Substitutions in a nanobody against a DUF4279 protein

A lone arginine stood out at this site on the DUF4279 domain-containing protein from Neisseriaceae. It was the only basic residue on a largely helical surface of carboxylates and hydrophobic side chains. Every structure and every verdict on binding here was predicted by computation, and none was measured.

Target sequence: METTNLNECHLYFALTGNGFDPDKISTTLSTKATKIVREGSRIPGKIPVCSSWKYGTPLLRNGDVFRLGEIAEELIIPLLPLQEKITELIKIHNLSAIFMVVLTISTDEQDSTPALCFSPAVIEFCHSVGASIELDLYRS

Starting nanobody: EVQLVESGGGLVQAGGSLGLSCSASGLDISYYSMGWYRQAPGKQREFVARIAPLGRTDYADTVKGRFTISRDNAKNTVYLQMNSLKPEDTAVYYCSSDSLLLKNYWGQGTLVTVSS

Numbering runs sequentially along each chain, with no antibody scheme. Initially, the nanobody's CDR3 met that arginine, R67, along with target I71, E74 and L75, while CDR1 and CDR2 converged on target I77. This design served as the first lead.

S99→R in CDR3 was predicted to diminish binding. The serine had hydrogen-bonded to target E74, and with arginine the nanobody could not be placed reliably. The charge should have suited a glutamate, so I suspect a lack of room.

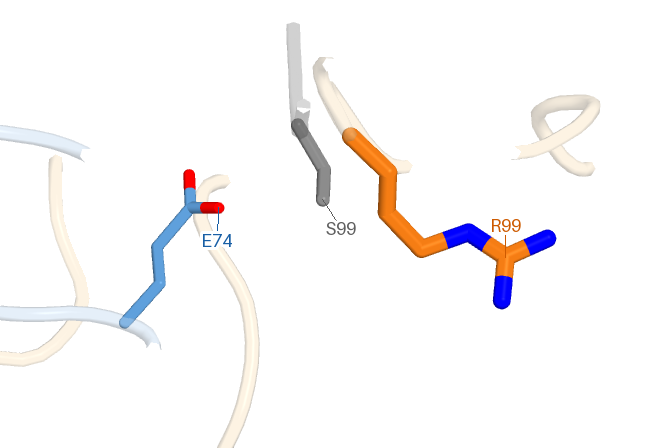
S99→R beside target E74, with the old side chain gray, the new one orange and target residues blue. The close-ups each come from a single predicted structure, whose polar contacts are dashed; a bond that most other predictions lack is treated as absent in the text.

A52→R in CDR2 left predicted affinity about the same. The alanine had only grazed target E73, whereas the arginine lay against E70 and formed a salt bridge. Desolvating and ordering the long side chain may have cancelled the benefit.

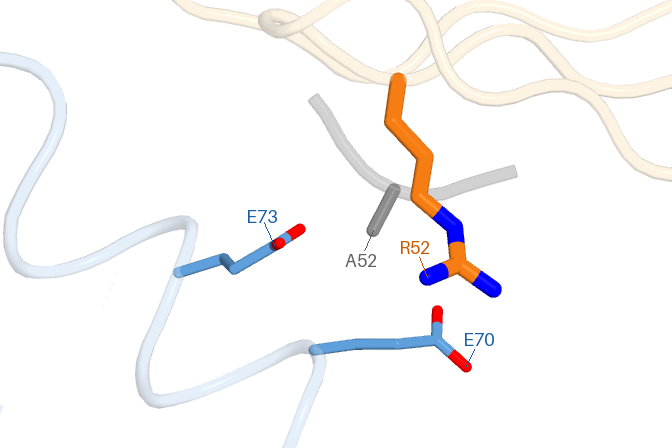
A52→R with target E70 and E73.

S30→Y + S99→R came out behind in the prediction. S30 in CDR1 had brushed target I77 and S99 had bonded to E74, but the variant had no dependable pose. Since the arginine had already been harmful alone, the tyrosine's effect could not be judged.

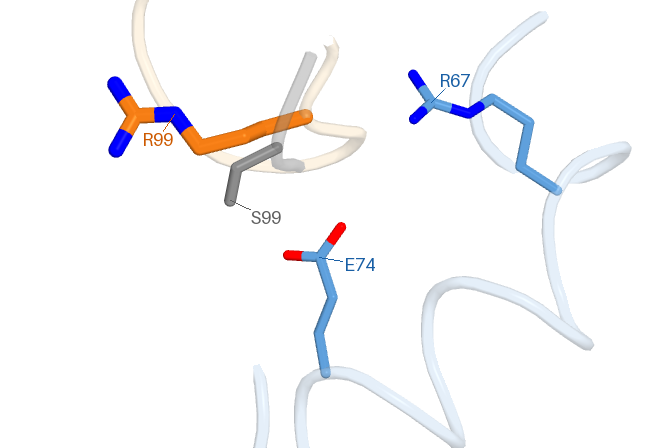
S99→R near target R67 and E74, with the variant overlaid on the earlier pose.

L100→K in CDR3 was a predicted loss. The leucine had nestled against target D64, R67 and I71, with a backbone hydrogen bond to E74. Lysine gave no convincing complex, plausibly because it brought a positive charge to a partly hydrophobic spot beside R67.

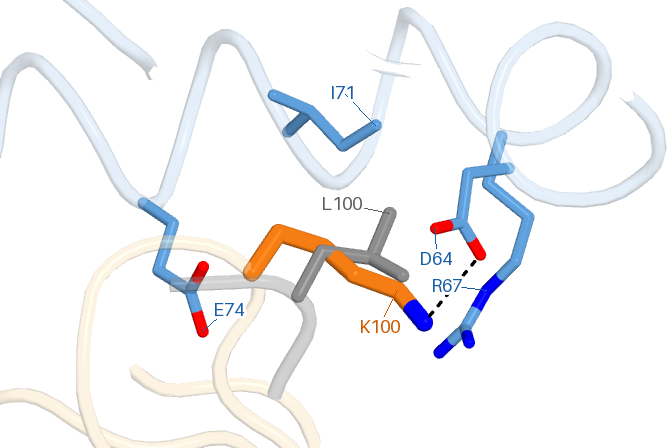
L100→K among target D64, R67, I71 and E74.

D98→E in CDR3 scored about level with the current lead. The aspartate's salt bridge to target R67 disappeared, and the glutamate merely skimmed E74. Binder D58 also ceased to sit close to the like-charged target E70, which may have compensated.

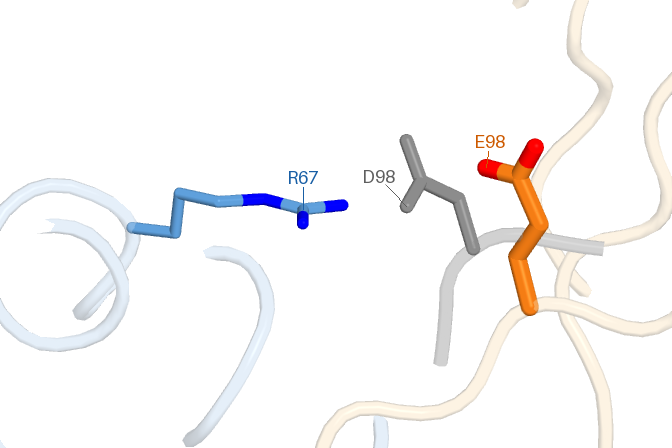
D98→E beside target R67.

Y31→R + P53→M was inferior by the score. Both original rings, in CDR1 and CDR2 respectively, had rested on target I77, and the variant's placement was uncertain. Disturbed hydrophobic packing was a reasonable explanation, though neither substitution could be singled out.

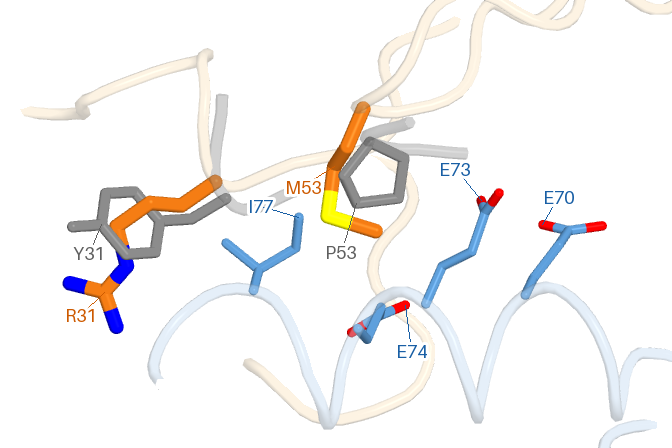
Y31→R + P53→M with target E70, E73, E74 and I77.

With D98→Y, predicted affinity was lower. The aspartate that paired with target R67 was gone, and no trustworthy pose emerged. Glutamate had given up that salt bridge harmlessly, so the ring's bulk or the missing negative charge seemed the likelier cause.

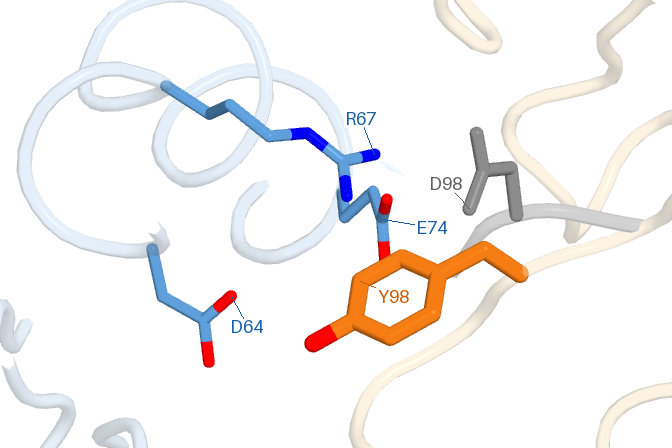
D98→Y superposed on the earlier pose, with target D64, R67 and E74.

S33→T in CDR1 made little difference to the prediction. The serine had lightly touched target R67, E70 and E74, while threonine made side-chain and backbone hydrogen bonds to E74. The contacts did not explain why this brought no benefit.

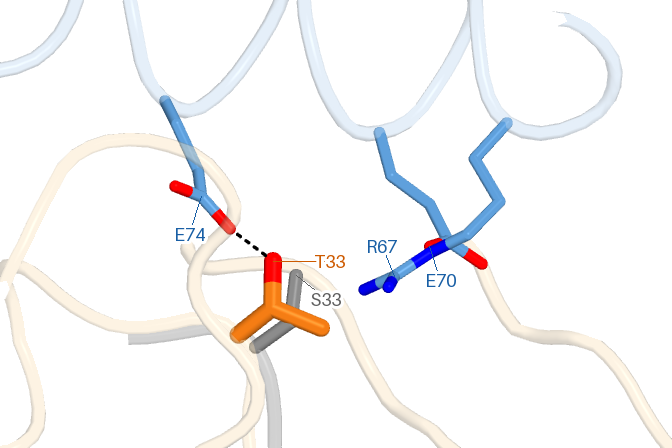
S33→T facing target R67, E70 and E74.

R50→Y + G55→R, both in CDR2, was predicted to diminish binding. R50 had leaned on target R67 despite their shared charge, and G55 had made no consistent contact. The variant could not be docked with confidence, and either substitution might have been responsible.

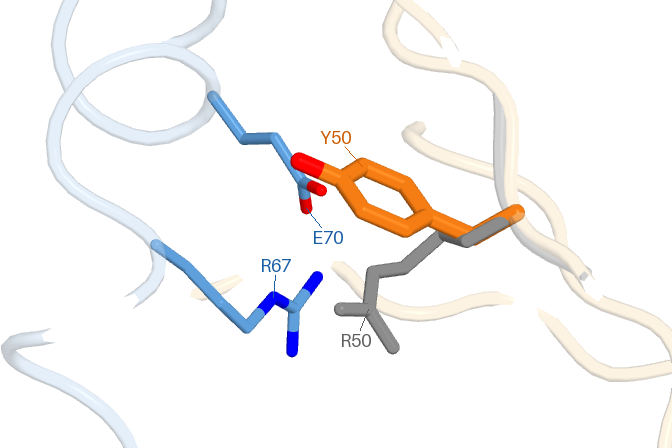
R50→Y near target R67 and E70, with the variant laid over the earlier pose.

S33→Y was neutral by the score. Where serine had made only glancing contacts, tyrosine lay across target E70 and E74 and hydrogen-bonded to E73, and binder D58 no longer approached E70 closely. Position 33 thus appeared tolerant of size. The starting design remained the current lead.

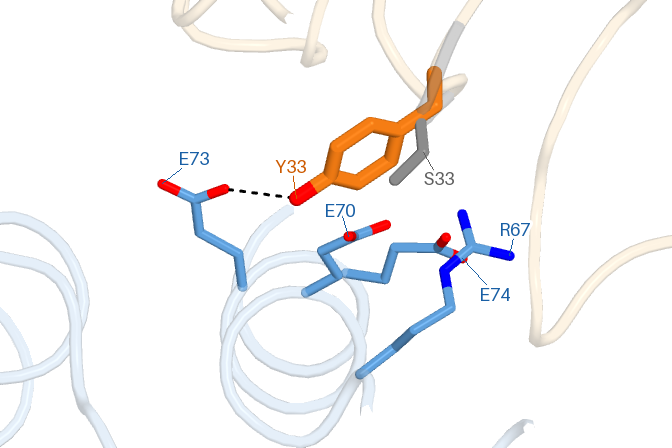
S33→Y with target R67, E70, E73 and E74.

D58→N + L100→V came out ahead in the prediction. In CDR2, a carboxylate near target E70 became a neutral amide that scarcely touched it, presumably easing repulsion. Valine kept the leucine's contacts and added target L60. Elsewhere, binder A52 settled against target E73, and G55 gained a backbone hydrogen bond to it. The credit could not be divided, and both substitutions passed into the current lead.

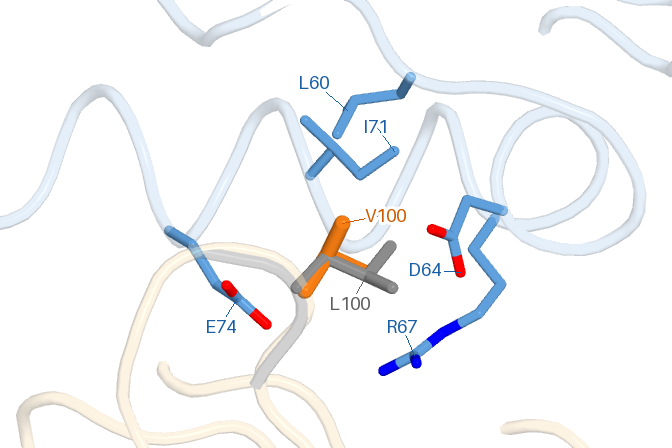
L100→V among target L60, D64, R67, I71 and E74.

S30→G produced no appreciable predicted change and was not kept. Glycine, like serine, hardly reached target I77, suggesting that the side chain contributed little. Binder R56 lost its packing against target E70 at no evident cost.

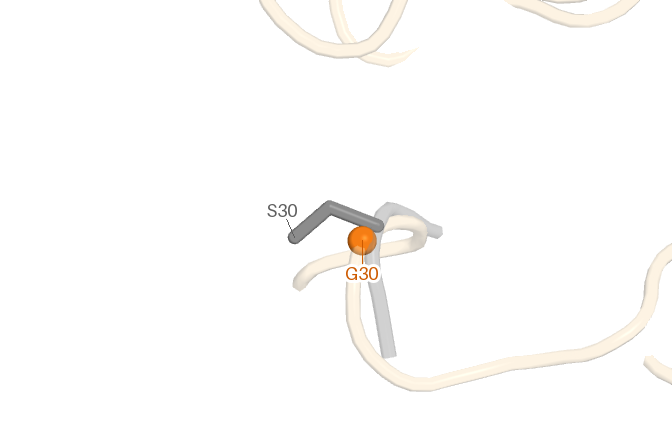
S30→G, with no target residue near enough to be drawn.

L54→I + S99→T was inferior to the current lead by the score. L54 in CDR2 had fitted against target E73, I76, I77, L80 and A121, with a backbone hydrogen bond to E73, while S99 had bonded to E74. No reliable arrangement was found for the variant. Both new residues branch at the beta carbon, which could have crowded either position.

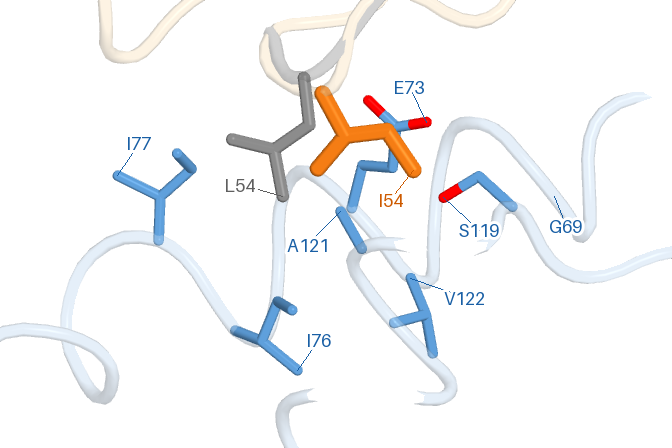
L54→I overlaid on the earlier pose, with target residues including E73, I76, I77 and A121.

After Y31→I, predicted affinity was essentially unchanged, and the tyrosine stayed. Both side chains rested on target I77, so hydrophobic contact there apparently did not require an aromatic ring.

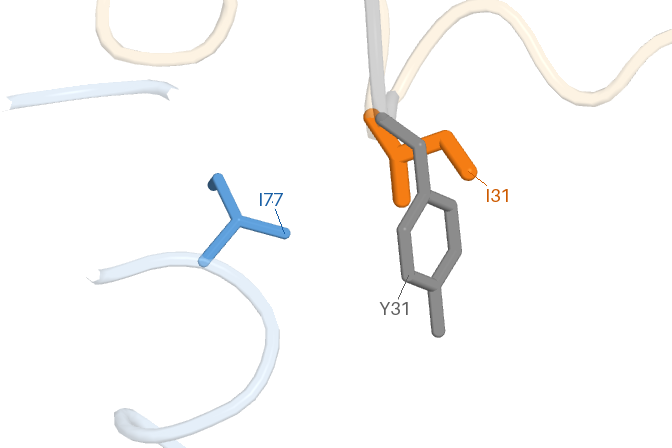
Y31→I against target I77.

S30→T + N58→K was a predicted gain and became the current lead. Like their predecessors, T30 only brushed target I77 and K58 only brushed E70. Binder P53 gained packing on target E73, while R56 lost its packing on E70 and S99 its hydrogen bond to E74. Longer-range attraction between lysine and the acidic helix might have helped, but the contacts offered no clear explanation, and neither substitution was tested alone.

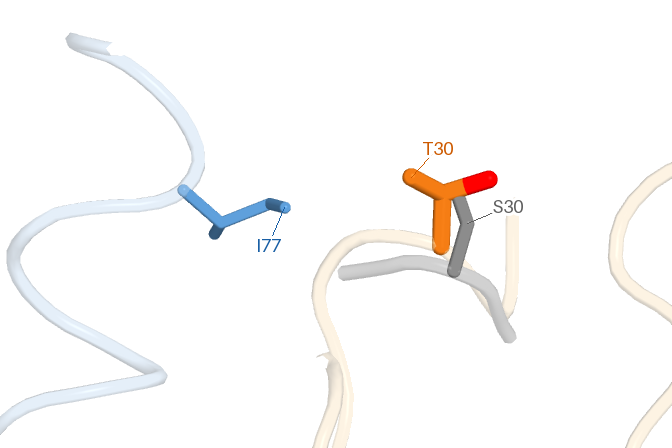
S30→T near target I77.

R50→Y on its own brought a large predicted loss. In the current lead, R50 had lain against target R67 and E70 and formed a salt bridge with E70. Tyrosine could not supply that ion pair and yielded no credible pose. The attraction to E70 probably outweighed any repulsion from R67.

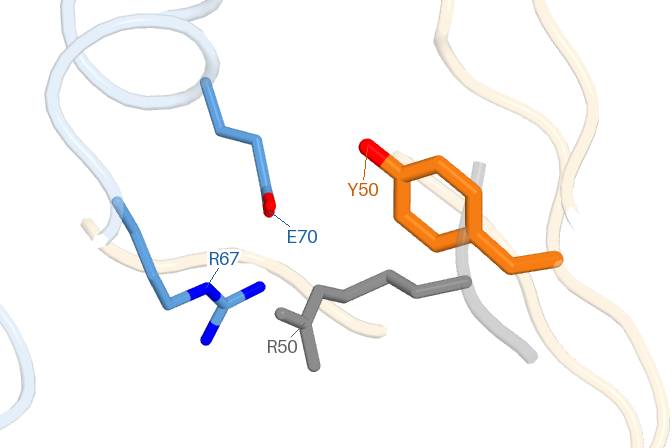
R50→Y with target R67 and E70.

R56→M in CDR2 was predicted to boost binding greatly and was retained. The arginine had contacted target G69 and C117. Methionine kept G69, exchanged C117 for E70 and S119, and added a backbone hydrogen bond to E73. A flexible, uncharged side chain probably fitted better between the target's helix and the neighboring loop, letting the backbone engage.

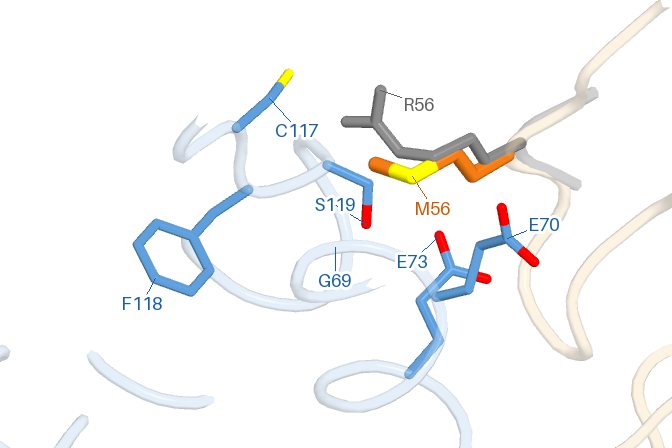
R56→M among target G69, E70, E73, C117, F118 and S119.

The best design overall carried S30→T + R56→M + D58→K + L100→V. It was far superior to the start by the score, and its interface was predicted with confidence.

Final nanobody: EVQLVESGGGLVQAGGSLGLSCSASGLDITYYSMGWYRQAPGKQREFVARIAPLGMTKYADTVKGRFTISRDNAKNTVYLQMNSLKPEDTAVYYCSSDSVLLKNYWGQGTLVTVSS

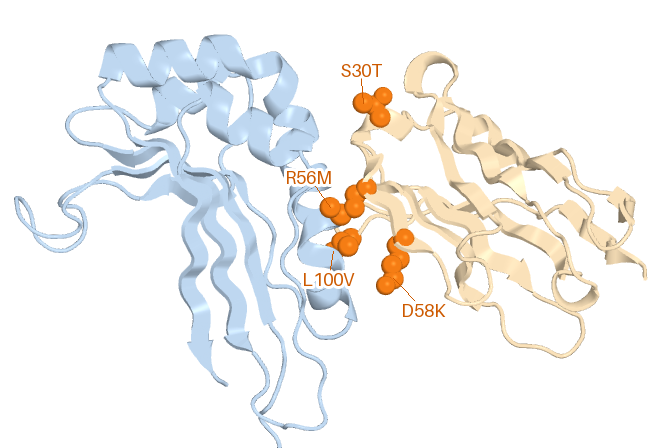
The whole final complex, with the target pale blue, the binder pale orange and side chains that differ from the start as orange spheres.

Taken together, the predictions favored a binder that covered the target's hydrophobic patches and made backbone hydrogen bonds with its glutamates. In CDR2, that meant leucine at 54 against target I76, I77, L80 and A121, methionine at 56, and backbone bonds from positions 54 to 56 to target E73. Binder P53 and a hydrophobic residue at 31 also covered I77. In CDR3, aliphatic V100 lay against target L60 and I71, and L101 against T57 and L75, both with backbone bonds to E74.

The preferred charge depended on position. The predictions favored arginine at binder position 50 to pair with target E70, an acidic residue at 98 and, on the evidence of paired substitutions only, a neutral or positive residue at 58. They argued against tyrosine at 50 or 98, lysine at 100 and a bulky replacement for serine at 99. Extra polar contacts from positions 33 and 52 were tolerated but brought no predicted gain.